# Shaping a nanobody interface against a DUF6917 protein

The target was a DUF6917 domain-containing protein from Actinomycetes: MRDNGSKREVTGTLVKVLAYRQDDRGRCLETFTSRCVRTGEIHELVTTTDTDPEAPIGPVGFLGFAEIDRAGVLDRGDEVWIGTKLLGTVLGFDASHFPDQHAILIHNGRTITGEDVGLEPEQQVRFRAW

The starting binder was a nanobody (VHH): EVQLVESGGGLVQPGGSLTLSCAASGSISSIQGMAWYRQAPGKKRELVAGINYFGRTKYMDSVKGRFTISRDNAKNSVYLQMNSLRAEDTAVYYCTALEGLTSYDEEVDYWGQGTLVTVSS

The site lay mainly on target strands carrying G77, W81, L86, T89 and H107, bordered by loop residues such as T51, R110 and W130. All three of the nanobody's binding loops, CDR1 to CDR3, reached it. Residues are numbered sequentially along each chain, without an antibody numbering scheme.

The structures were modeled, and every effect on binding is a prediction drawn from them, not a measurement. Each variant was built from, and compared with, the best design so far, called the working design.

## Contacts with W130, H107 and L86

The first variant combined K58→L in CDR2 with S103→E in CDR3 and ranked worse. Binder K58 had rested against target W130, while S103 had no lasting partner. The variant could not be placed reliably on the target, and neither change could be singled out as the cause.

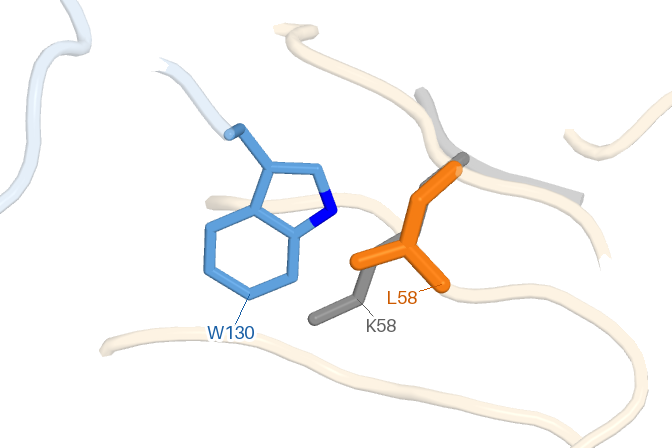
K58→L beside target W130, with the old side chain in gray, the new one in orange and the target in blue. Each close-up shows one of several predicted models, with close polar atoms joined by dashes; the description keeps to bonds found in a majority of the models.

Pairing I31→Q in CDR1 with E107→W in CDR3 was predicted to be deleterious. The original residues only grazed target H107 and R128, respectively. Such faint contacts did not explain why the binding mode became uncertain.

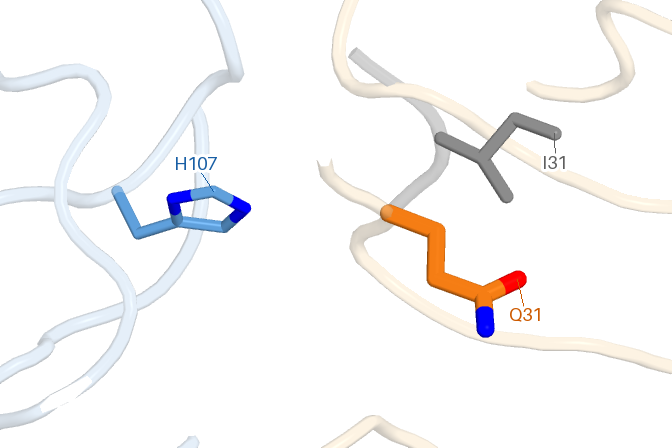
I31→Q near target H107.

L98→W in CDR3 was expected to reduce affinity. The leucine had made a hydrophobic contact with target L86, and the tryptophan variant gave no dependable model of the complex. The larger ring may not have fitted that space.

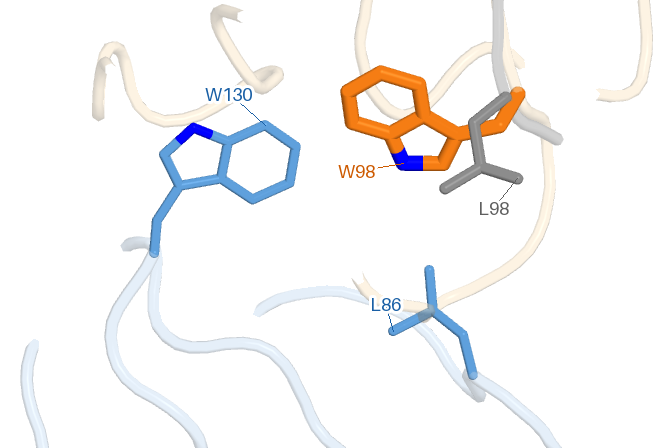
L98→W laid onto the earlier design's pose, with target L86 and W130.

## CDR1 and CDR2 around G77 and T89

Two CDR2 changes, N52→V and F54→Q, together ranked worse. Binder N52 had hydrogen-bonded to the backbone of target G77 and touched W130, while binder F54 lay against R76, G77, T89, L91 and H107. Losing either the amide or the aromatic ring could explain why no convincing complex emerged.

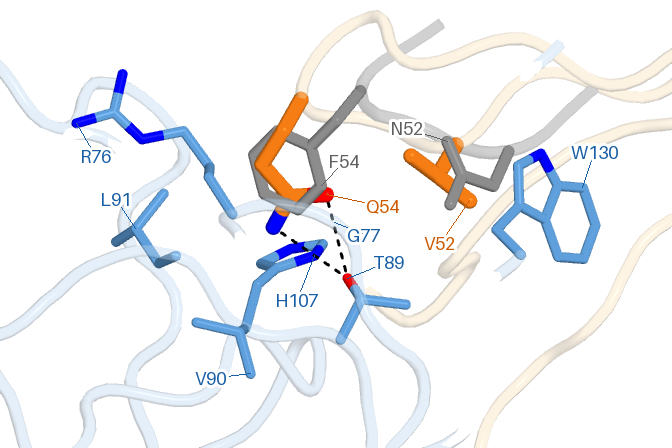
N52→V and F54→Q among target R76, G77, T89, L91, H107 and W130.

N52→Y alone was predicted to be deleterious, and it left the binder's placement uncertain. Tyrosine was plausibly too large for the spot that asparagine occupied beside target G77 and W130.

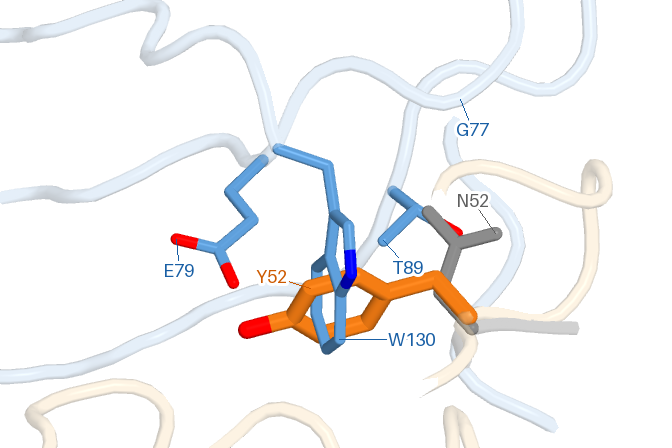
N52→Y laid onto the earlier design's pose, with target G77, E79, T89 and W130.

A variant carrying Q32→Y in CDR1 and F54→Q ranked worse. Binder Q32 had contacted target L86, G88 and H107 and hydrogen-bonded to the T89 backbone. Two well-connected side chains were replaced at once, and without a reliable structure their contributions stayed unresolved.

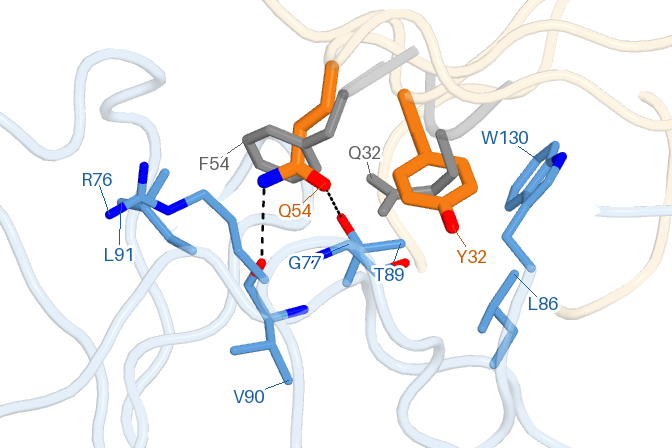
Q32→Y and F54→Q with target R76, G77, L86, T89, L91 and W130.

T57→Y in CDR2 was predicted to be neutral and was not kept. Threonine had only brushed target W130, whereas tyrosine lay against target M1 and R2, with hydrogen bonds involving R2 and N4. Chain ends are often mobile, so contacts there may have been worth little.

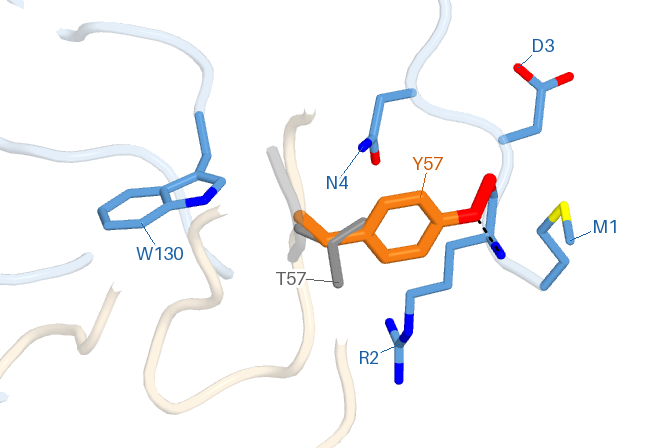
T57→Y with target M1, R2, D3, N4 and W130.

With N52→F, affinity was expected to fall. Phenylalanine's side chain could not replace the hydrogen bond to target G77, and no trustworthy binding mode appeared. As with tyrosine, bulk was a likely problem. The starting sequence remained the working design.

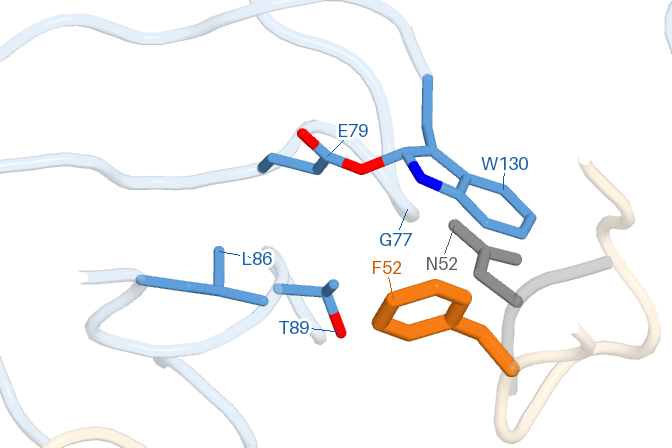
N52→F with target G77, E79, L86, T89 and W130.

## CDR3 along the L86 strand

E99→L with L101→S, both in CDR3, ranked better and became the working design. Binder position 99 gave up a salt bridge to target R110 for a slight touch on L86. At position 101, serine lost leucine's contacts with target L87 and V117 but kept the main-chain hydrogen bond with L86. It also contacted K85, bonded through its hydroxyl to the L86 backbone, and bonded through its own backbone to N108.

The binder shifted as well: its T102 met target R110, while N52 lost its bond to target G77 and F54 its contact with target H107. A small polar residue may have suited this strand's available backbone groups, but neither change was tested alone.

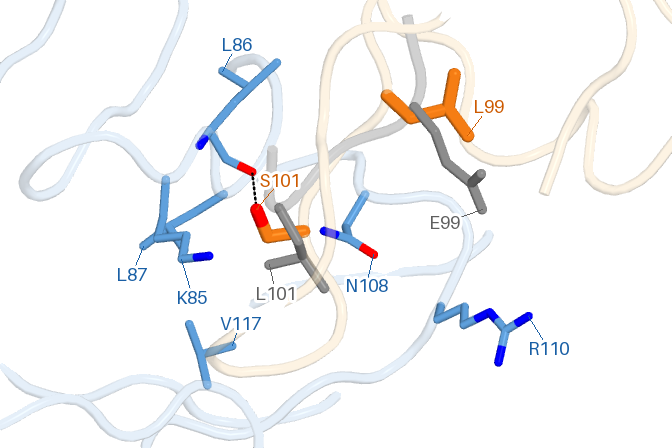
E99→L and L101→S with target K85, L86, L87, N108, R110 and V117.

## Near the target's chain ends

G33→M in CDR1, combined with T57→I, ranked far worse. Both original residues had skimmed target W130, and T57 also M1. The variant had no credible placement. Glycine takes little room and permits unusual backbone angles, so methionine could have crowded or distorted the loop, although the pair did not isolate that effect.

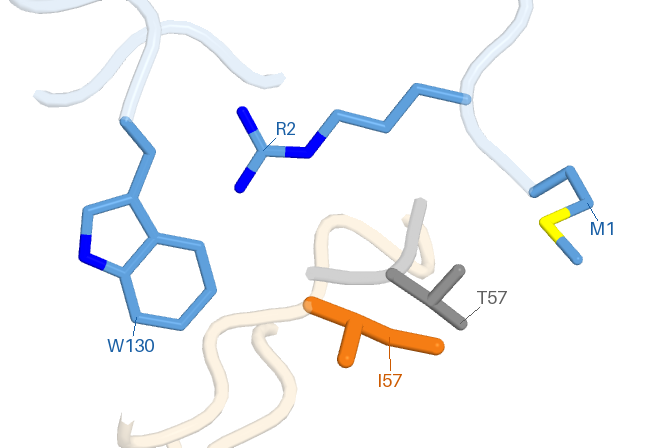
T57→I with target M1, R2 and W130.

When T57→I was paired with L99→V, the result was predicted to be neutral, and neither was retained. Isoleucine made only glancing contact with target M1 and D3, and valine, like leucine, hardly reached target L86. This tolerance pointed to G33→M as the likelier cause of the preceding drop.

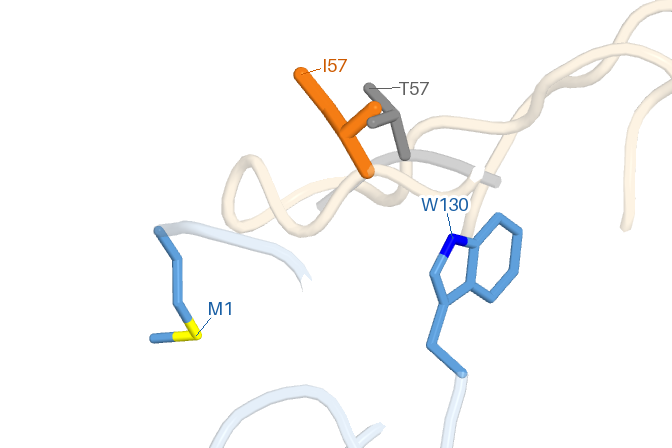
T57→I beside target M1 and W130.

G55→W in CDR2 left the ranking about the same and was set aside. Glycine had grazed target M1, and tryptophan found no steady partner. Elsewhere, binder N52 regained its bond to target G77 and binder F54 gained contact with T89, without evident benefit.

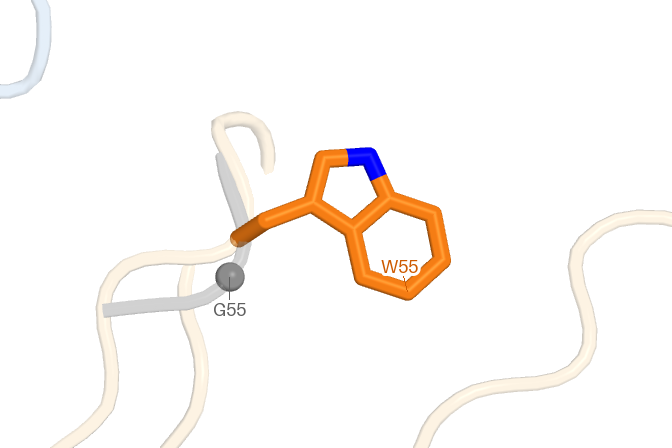
G55→W, with no target residue close enough to be drawn.

## CDR2 against T89, H107 and W130

Y53→V ranked far better and was carried into the working design. Tyrosine had lain against target T51 and H107, whereas valine sat against T89 and H107. Binder F54 gained contacts with target T51 and T89, and binder Q32 with N108. The compact nonpolar side chain probably fitted the strand surface while letting its neighbors settle closer.

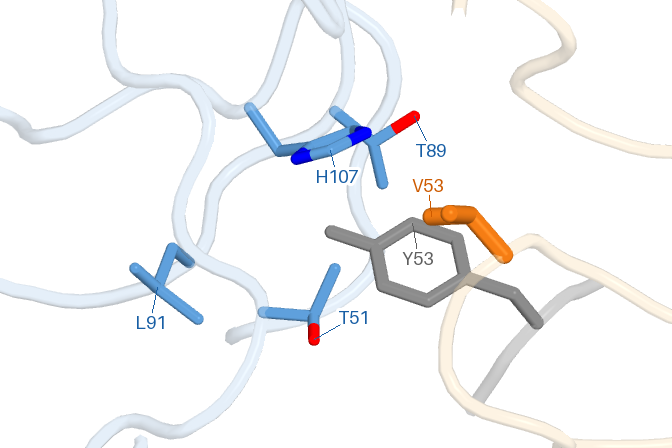
Y53→V with target T51, T89, L91 and H107.

N52→D was predicted to be neutral, so asparagine stayed. Aspartate preserved the contact with target W130, and binder R56 gained packing and a hydrogen bond at target G77. Although the aromatic replacements were made in an earlier design, the comparison suggested that size mattered more than charge here.

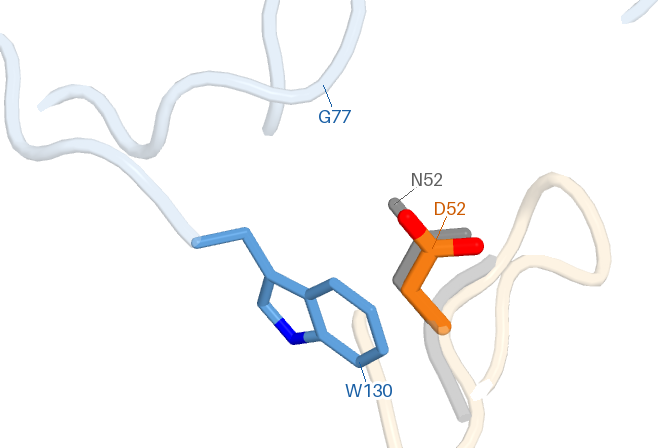
N52→D with target G77 and W130.

V53→T was expected to reduce affinity sharply. Where valine had packed against target T89 and H107, threonine only brushed T51 and H107, and binder F54 lost the H107 contact it had in the working design. Threonine has nearly valine's shape, with a hydroxyl replacing one methyl group. Small size was therefore apparently insufficient, perhaps because the hydroxyl had to shed water without gaining a partner.

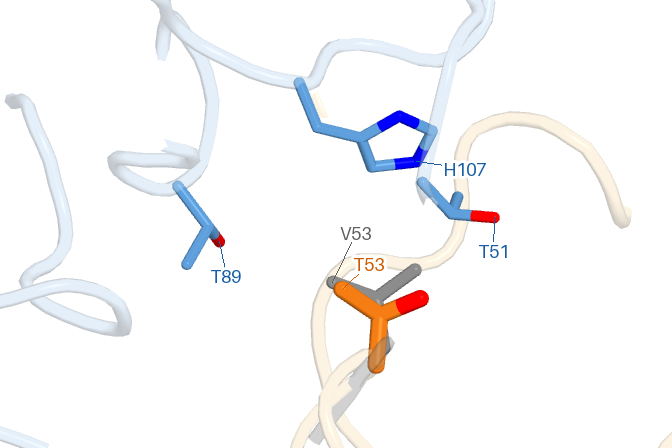
V53→T with target T51, T89 and H107.

## CDR3 beside the helix at D116 and V117

Y104→T ranked about level with the working design and was not adopted. Tyrosine, initially against target W81 and T84, by now shared a main-chain hydrogen bond with D116. Threonine touched V117 instead, while binder Q32 lost its packing and hydrogen bond at target N108. The gains and losses may have offset each other.

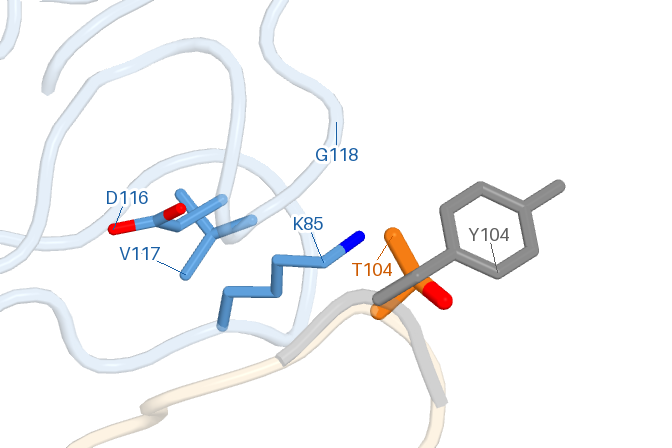
Y104→T with target K85, D116, V117 and G118.

Y104→K was predicted to be beneficial and joined the working design. In place of the backbone bond to target D116, lysine lay against V117 and G118. Its long aliphatic stem could supply that packing. Attraction to the acidic target residues E115 and D116 may also have helped, though no salt bridge was seen.

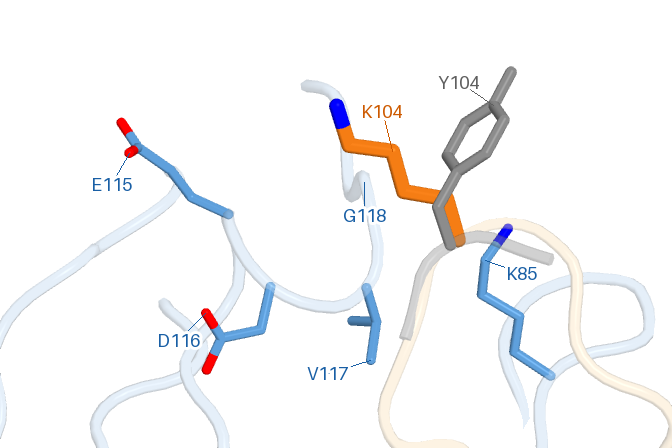
Y104→K with target K85, E115, D116, V117 and G118.

## The whole interface

The best design overall carried Y53→V, E99→L, L101→S and Y104→K. It ranked far better than the start, and its interface was modeled with confidence.

Its sequence was: EVQLVESGGGLVQPGGSLTLSCAASGSISSIQGMAWYRQAPGKKRELVAGINVFGRTKYMDSVKGRFTISRDNAKNSVYLQMNSLRAEDTAVYYCTALLGSTSKDEEVDYWGQGTLVTVSS

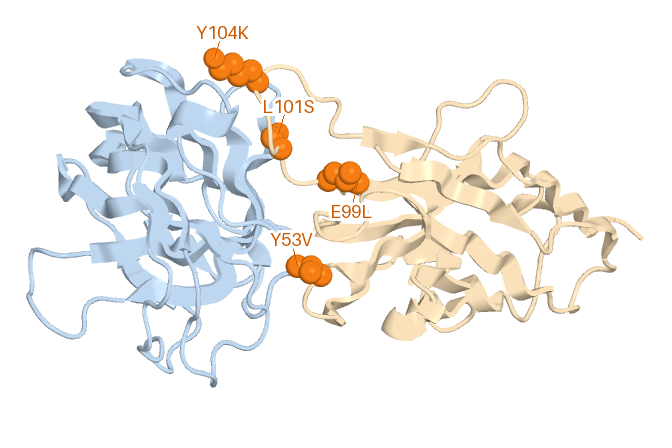
The final complex, with the target in pale blue, the binder in pale orange and the side chains that differ from the start as orange spheres.

The predictions favored a binder that covered the target's T89 and H107 surface with a small nonpolar residue at position 53, beside an aromatic F54 and a hydrogen-bonding Q32. The case for those last two rested on their contacts and on paired changes. Target W130 was met by binder R56, K58 and a small polar residue at 52, either asparagine or aspartate.

In CDR3, the favored arrangement put leucine at 98 against target W81 and L86, and serine at 101, introduced together with L99, along the L86 backbone. Binder T102 met target R110 and I112, lysine at 104 met V117 and G118, and binder V108 met W81.

The predictions argued against aromatic rings at 52, tyrosine or threonine at 53, tryptophan at 98 and, probably, a bulky replacement for G33. Larger side chains at 55 and 57 brought no predicted gain, even when they added contacts.